# Designing a minibinder for a MerR regulator

The target is a DNA-binding transcriptional regulator of the MerR family from Actinomycetes, and the sequence here may cover just one domain. Its binding site is mostly helical, with a short stretch of strand, and mixes aromatic rings, serines and charged side chains.

Target sequence: MTGVNELYSIGNVARRTCLSVSAIRFYADEGVVTPTGLTDGGFRRYDVHAIARLELVRTLRDLGAGLDDIRRVLAAETTLHDLAVTHLRLVEDRLRQFRARRAALRTSTGPGAASSSSTRTAGRHSGLPRRPACSC

Our starting binder, with 66 residues and three helices: MTEDERAELLYDEMYAEFKAHMAANGYSPGETRRYYHDLLAALDRAGITDVAEDYAEMRAYGRRLQ

A model of the two together, with the target as the first chain:
């Protein structure tokens, strides 16, 4: 184990969390996710615990949570383990929702419903939401 | 100066300007924070993640509120 925690720049954090630099700065200024430290020039640095908090913020925002709700959730989570447990629970809930949607769509589009058109692909992509990759 | 450092400085200018605009139009600080958060979330969903683009969009949004 090293005695030094690795710190990440705001740009690296943005890429890892899929939050914009603007959003990360907003959450820092509002005390939702405090930076781990500052450079000599006053620029923000984040450790893995802060990044985990920001990842949870992104998931909560995707679920439609407002700022006050996000604050409440993060205030209740004090360890990386607790953050991960809460985050996993939210992701699992989302997966269940999508599984139900997939099952309903499969009933509507099953082999009997689409037997004559199976060779004519409409060019539609029925996959996951069209959100960009986490590289912003 | 790195791109990240430049982005942080530009963000300071952007948020200060947004807060001043909202105050001039009678919005409370709490309303301003909620609007700003919602707007940032919308821009992120639209794939707008660059601070300079955020700034341009927020100025355009402020004009529409007038």
């Amino acid at each position: 184990m090293t005695g030094v925690n690795e710190l990440y720049s705001i740009g690296n954090v943005a890429r890892r969390t899929c939050l914009s630099v603007s959003a990360i700065r907003f959450y820092a200024d509002e005390g939702v996710v405090t930076p781990t430290g500052l450079t000599d020039g006053g620029f923000r640095r984040y450790d893995v615990h802060a990044i985990a908090r920001l990842e949870l913020v992104r998931t909560l925002r995707d679920l439609g949570a407002g700022l006050d709700d996000i604050r409440r959730v993060l205030a209740a989570e004090t360890t990386l383990h607790d953050l991960a447990v809460t985050h996993l629970r939210l992701v699992e809930d989302r997966l269940r929702q999508f599984r139900a949607r997939r099952a309903a769509l499969r009933t509507s589009t099953g082999p009997g419903a689409a037997s004559s058109s199976s060779t004519r692909t409409a060019g539609r992509h029925s996959g996951l939401p069209r959100r960009p990759a986490c590289s912003c | 100066m790195t791109e990240d450092e430049r982005a942080e400085l530009l963000y300071d200018e952007m948020y200060a300007e947004f807060k001043a605009h909202m105050a001039a139009n009678g919005y409370s600080p709490g309303e301003t924070r909620r609007y700003y958060h919602d707007l940032l979330a919308a821009l992120d969903r639209a794939g707008i993640t660059d601070v300079a683009e955020d700034y341009a969009e927020m100025r355009a949004y402020g004009r529409r509120l007038q």

Every structure and every verdict on binding here comes from computation, not experiment. Each trial makes one substitution in the current lead, the best design so far, and is judged against it.

## Contacts with the target's phenylalanines

Binder L40, in helix 2, rests against target S22 and F26. Is complex formation favoured or disfavoured by L to K at position 40? Strongly disfavoured, in the prediction. No reliable bound arrangement emerges, probably because a charged group is poorly suited to covering the F26 ring.

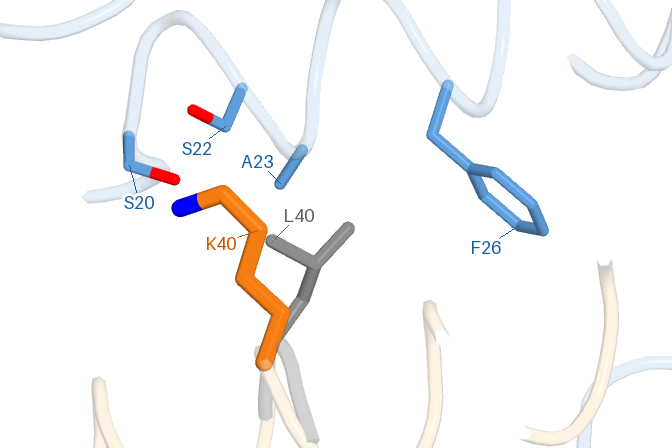
L to K at position 40, overlaid on the lead's pose, with the old side chain gray, the new one orange, and target S20, S22, A23 and F26 blue. The close-ups each come from a single predicted structure, whose polar contacts are dashed; the discussion ignores those that don't recur across predictions.

In helix 1, binder E5 lies against target F43. Is there any predicted binding benefit from E to R at position 5? None; it is a large liability. The binder cannot be placed with confidence. A longer, positive side chain may fit badly beside a strand that already carries arginine.

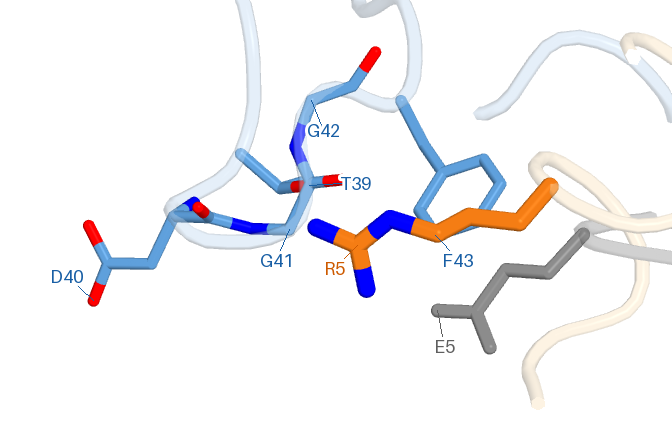
E to R at position 5, overlaid on the lead's pose near target G41, G42 and F43.

## The acidic residues of helix 1

Binder D12 forms a salt bridge with target R25, but also sits near the like charge of target D29. Would you call D to M at position 12 beneficial, detrimental or neutral? Highly detrimental, as modelled. No convincing complex appears, suggesting that the salt bridge is worth more than any relief from repulsion.

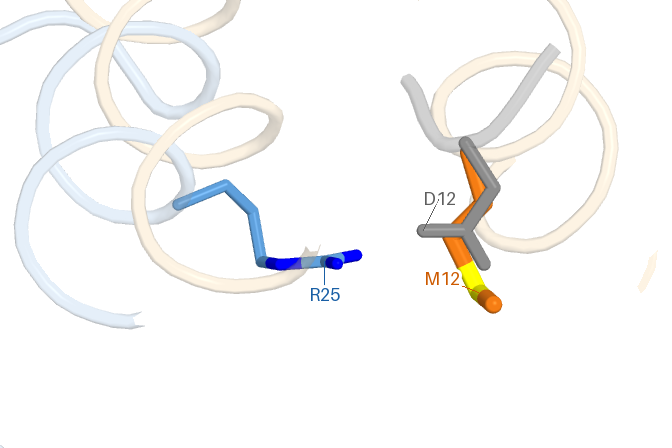
D to M at position 12, overlaid on the lead's pose beside target R25.

Binder D4 touches target I10 and hydrogen-bonds to target S9 and the backbone of G11. Does the binder bind better with D to N at position 4? No, it is predicted to bind far worse, and its placement becomes uncertain. Asparagine has nearly the same shape, so these hydrogen bonds may depend on a charged acceptor.

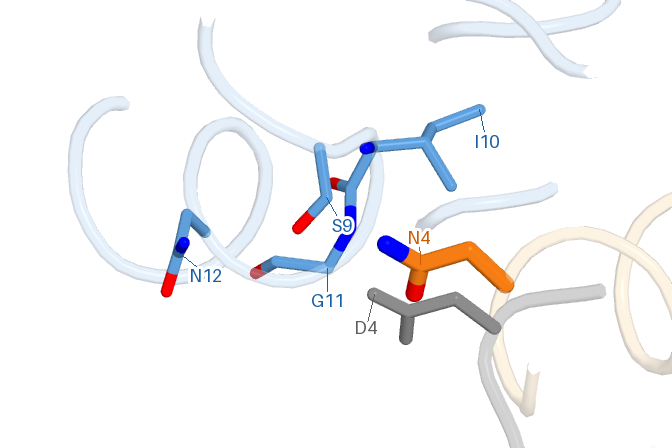
D to N at position 4, overlaid on the lead's pose by target S9, I10, G11 and N12.

Stay with that aspartate and its hold on target S9, I10 and G11. Is binding tighter or looser after D to Q at position 4? Much looser, by prediction, with no dependable pose. Glutamine both removes the charge and adds length, and either could upset the hydrogen bonds.

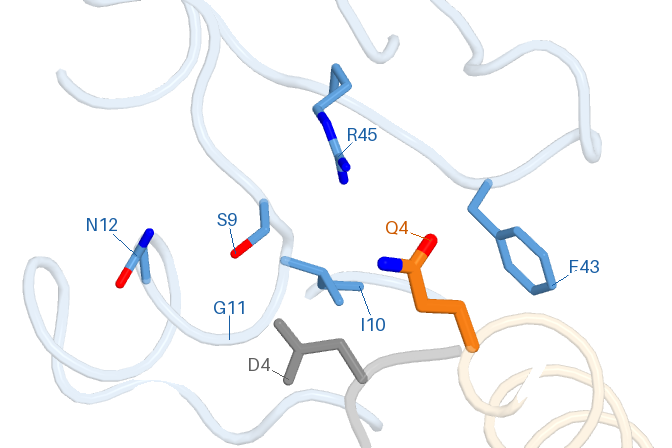
D to Q at position 4, overlaid on the lead's pose near target S9, I10, G11 and F43.

Now D to E at position 4 changes the same contact with target S9 through G11. Is the complex favoured or disfavoured? Heavily disfavoured, in the calculation. Binder E4 touches target G11 and forms a salt bridge with R15, but its predecessor's hydrogen bonds are gone and the binder shifts. Binder E8 loses its bond to the target R44 backbone, while binder D44 and T49 leave target S20. Charge alone seems insufficient without aspartate's short reach.

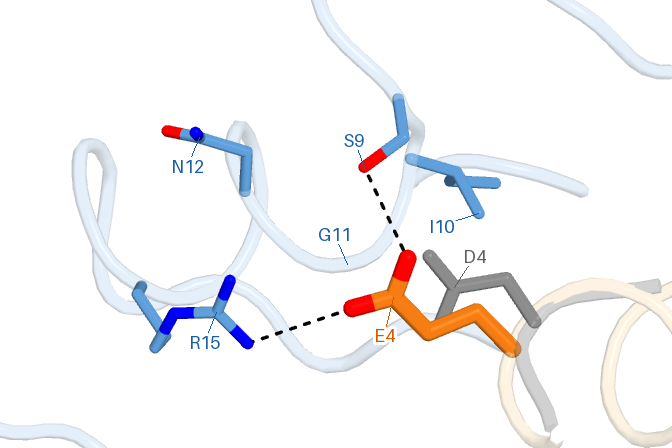
D to E at position 4, with target S9, I10, G11, N12 and R15.

Return to binder D12, the partner of target R25. Does D to E at position 12 bring any binding benefit? None; the predicted cost is severe, and no clear docking is found. Since the charge is preserved, the likely problem is that the extra carbon misplaces the carboxylate.

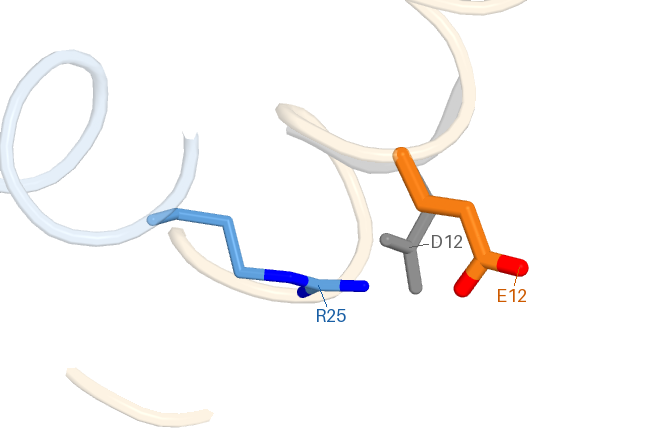
D to E at position 12, beside target R25.

Binder E8 nestles among target I10, R25 and F43 and forms salt bridges with R25 and R44. It also hydrogen-bonds to the R44 backbone and, through its own backbone, to R25. Is E to A at position 8 beneficial, detrimental or neutral? Very detrimental to predicted binding. No trustworthy pose remains, presumably because a methyl group can replace little of this network.

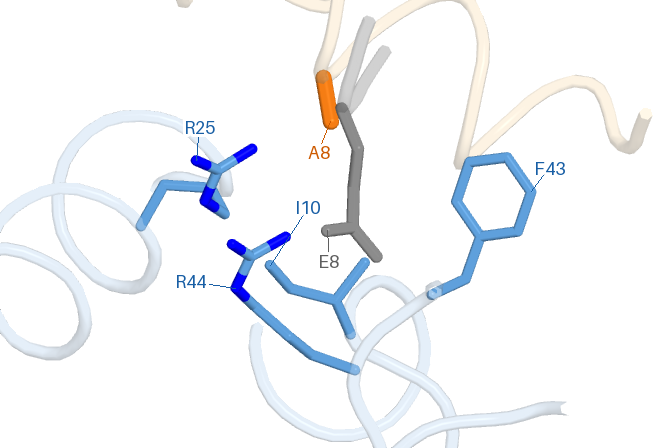
E to A at position 8, overlaid on the lead's pose among target I10, R25, F43 and R44.

Does the binder bind better with D to A at position 12, where aspartate pairs with target R25? No, far worse, as computed. The complex is again uncertain. Alanine is too small to crowd anything, which points to the missing salt bridge.

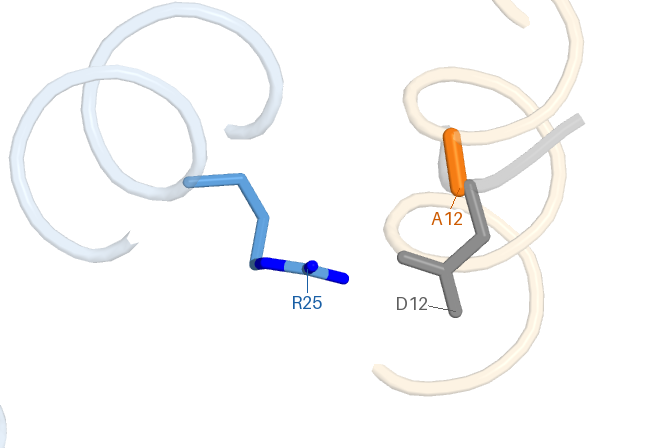
D to A at position 12, overlaid on the lead's pose next to target R25.

Consider again binder E5, which leans on target F43. Tighter or looser after E to D at position 5? Looser, the prediction says. Binder D5 still touches F43, so the contacts do not explain the drop, though glutamate's reach may simply fit better.

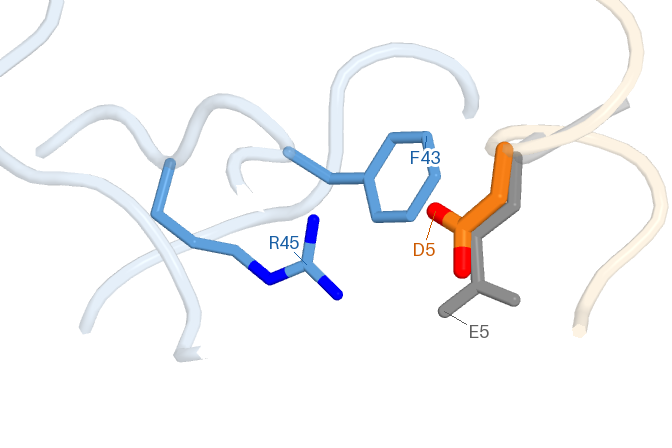
E to D at position 5, with target F43 and R45.

Next, D to S at position 12 puts a hydroxyl where the carboxylate meets target R25. Does that favour or disfavour the complex? It is predicted to disfavour it greatly, leaving no well-defined pose. Serine can hydrogen-bond, but apparently cannot stand in for a precisely placed negative charge.

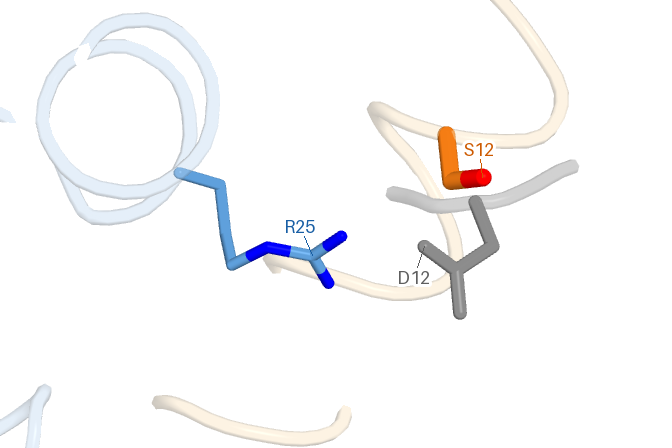
D to S at position 12, overlaid on the lead's pose facing target R25.

## The rim of the interface and beyond

Binder M14, in helix 1, only grazes target S22. Any binding benefit from M to A at position 14? No real benefit or harm is predicted, and the starting design remains the current lead. Binder A14 makes no lasting contact. Binder A7 takes over from V51 against target V21, and binder Y11 gains a hydrogen bond to target D29. The methionine seems to contribute little to the interface.

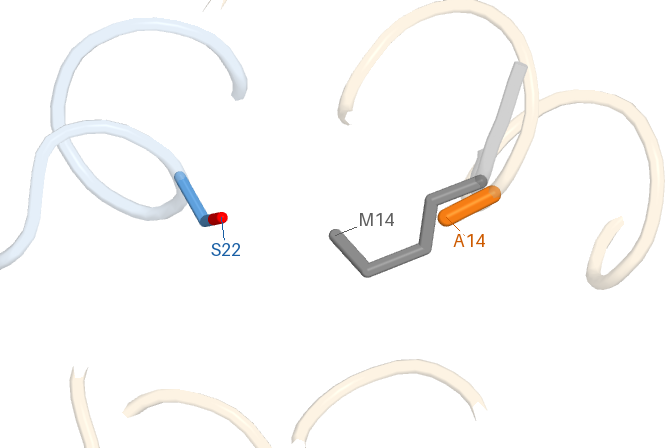
M to A at position 14, near target S22.

Binder A52, in helix 3, has no consistent contact with the target. Which word fits A to E at position 52: beneficial, detrimental or neutral? Beneficial, as modelled, and this becomes the current lead. Binder E52 makes no steady contact either, and binder T49 loses touch with target S20. The contacts do not explain the gain; an effect on overall charge or on the binder's fold is only a guess.

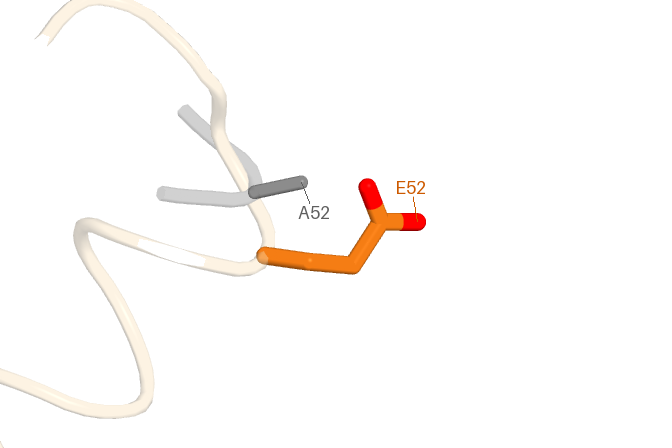
A to E at position 52, with no target residue close enough to draw.

## Around target R25 and F26

In the current lead, binder L40 covers target S22, A23 and F26. Does the binder bind better with L to Q at position 40? No, predicted binding is worse. Binder Q40 trades that packing for a hydrogen bond to target S20, while binder R33 comes against F26. Together with the lysine result, this suggests that the patch prefers a nonpolar cover.

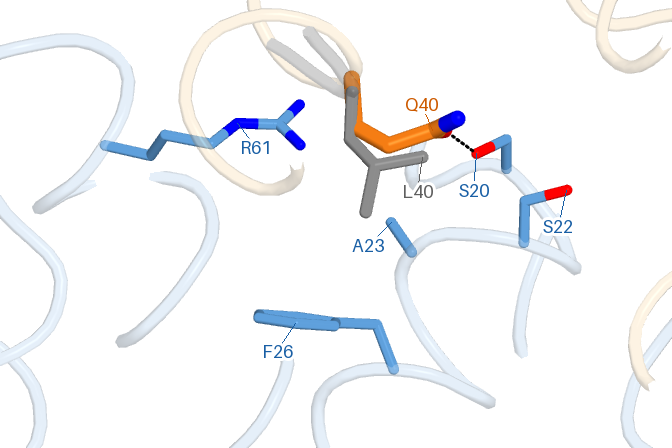
L to Q at position 40, with target S20, S22, A23, F26 and R61.

Binder E8 bridges target R25 and R44 while touching I10 and F43. Tighter or looser after E to K at position 8? Far looser, by calculation, with no credible bound structure. Lysine likely turns attraction to both arginines into repulsion.

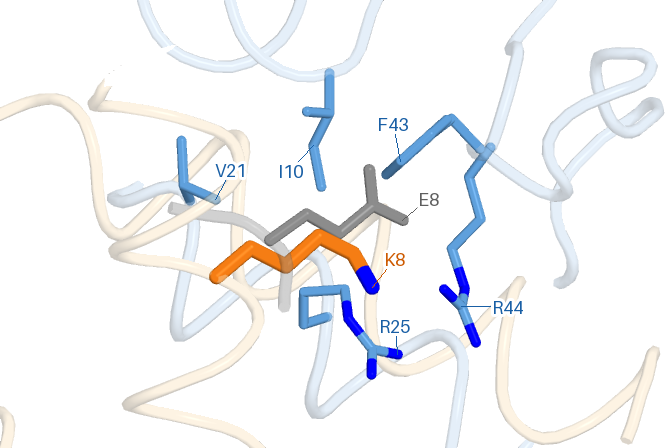
E to K at position 8, overlaid on the lead's pose among target I10, R25, F43 and R44.

Binder Y11, in helix 1, lies against target S22 and R25 in the current lead. Is complex formation favoured or disfavoured by Y to F at position 11? Favoured, in the prediction, so F11 is carried forward with E52. The ring keeps those contacts and adds target F26. Without a hydroxyl to accommodate, it may settle more easily against its aromatic neighbour.

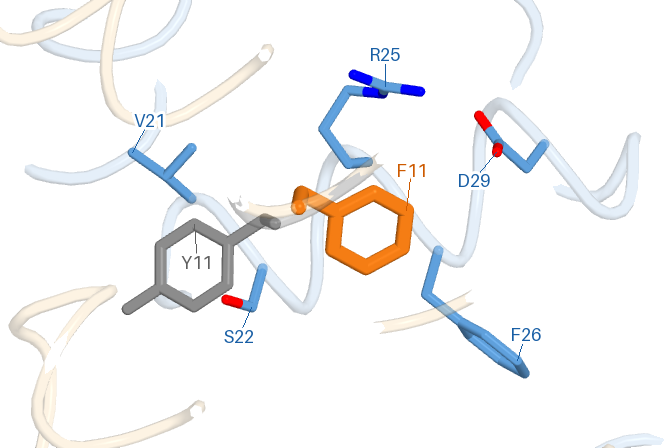
Y to F at position 11, with target S22, R25, F26 and D29.

Back at binder E8, the carboxylate still pairs with target R25 and R44. Is anything gained from E to Y at position 8? Nothing; it is a major predicted liability. Binder Y8 touches target I10, R25, F43 and R44, but the salt bridges and hydrogen bonds vanish. The binder moves, and its Y15 stops packing against target E30. Filling the space appears to be no substitute for the polar network.

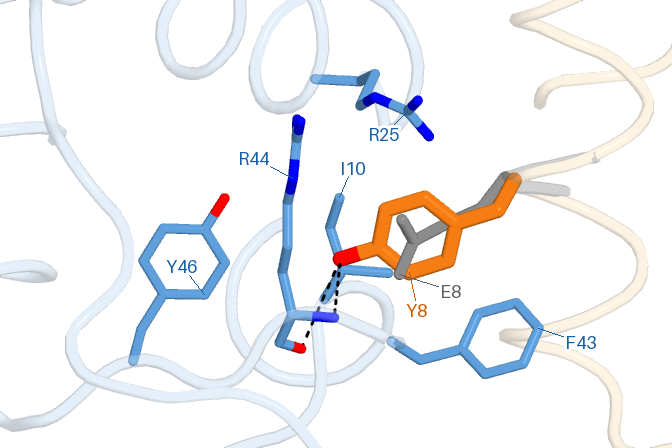
E to Y at position 8, with the earlier binder overlaid on the new pose by target I10, R25, F43 and R44.

The ring of binder F11 spans target S22, R25 and F26. Is F to D at position 11 beneficial, detrimental or neutral? Sharply detrimental, as computed. Binder D11 hydrogen-bonds to S22 and still touches S22 and R25, but loses F26. The pose changes, and binder D4 lets go of target S9, I10 and G11. The ring probably helps to position the whole helix.

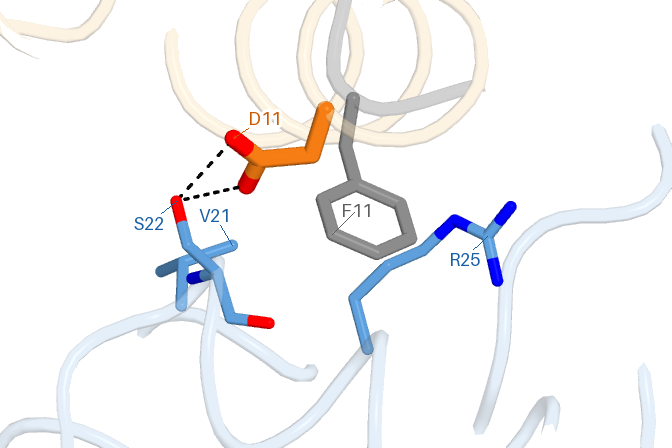
F to D at position 11, with the earlier binder overlaid on the new pose by target V21, S22 and R25.

From helix 2, binder Y36 also meets target F26. Does the binder bind better with Y to F at position 36? Yes, it is predicted to, and this becomes the current lead. Binder F36 keeps the F26 contact, while binder D44 stops packing against target R61 but retains their salt bridge. No new contact at position 36 explains the gain, although a less polar ring may suit the aromatic cluster.

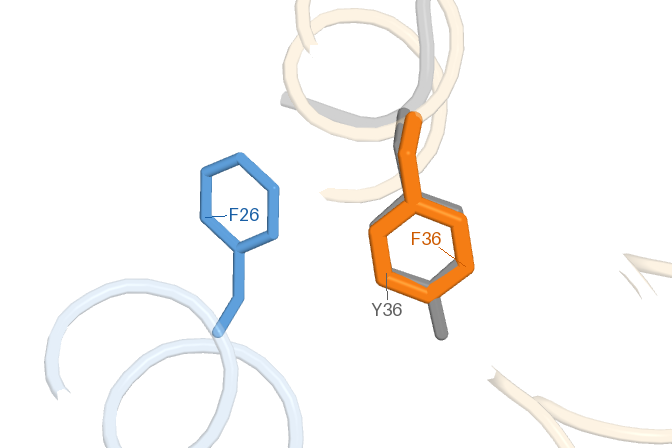
Y to F at position 36, beside target F26.

## What this target wants from a binder

The best design combines A to E at position 52, Y to F at position 11 and Y to F at position 36. Its predicted binding is far better than that of the starting design, and its interface is modelled with confidence.

Final sequence: MTEDERAELLFDEMYAEFKAHMAANGYSPGETRRYFHDLLAALDRAGITDVEEDYAEMRAYGRRLQ

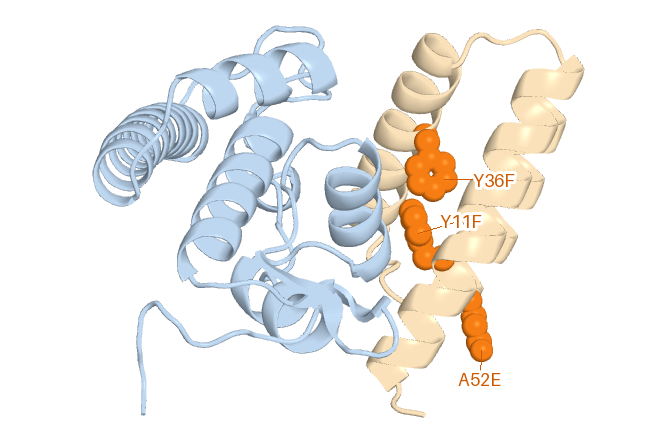
The whole final complex, with the target pale blue, the binder pale orange and the substituted side chains as orange spheres.

The predictions favour precisely placed acids on binder helix 1: aspartate at position 4 for target S9 and the G11 backbone, glutamate at 8 for target R25 and R44, and aspartate at 12 for R25. Glutamate is also preferred at position 5, against target F43. Length appears to matter as well as charge, since exchanging one acid for the other fares worse at 4, 5 and 12.

Around target F26, they favour nonpolar side chains: phenylalanine at binder positions 11 and 36, and leucine at 40. Away from the main contacts, glutamate is favoured at 52 for reasons that remain unclear, and 14 tolerates alanine. In the model, binder Y15 and R33 also engage target E30, binder H37 bonds to target Y27, and binder D44 pairs with target R58 and R61, but no trial tests these positions.

The predictions argue against neutralising, reversing or resizing those helix 1 acids, and against giving up packing on target F26 for a new hydrogen bond.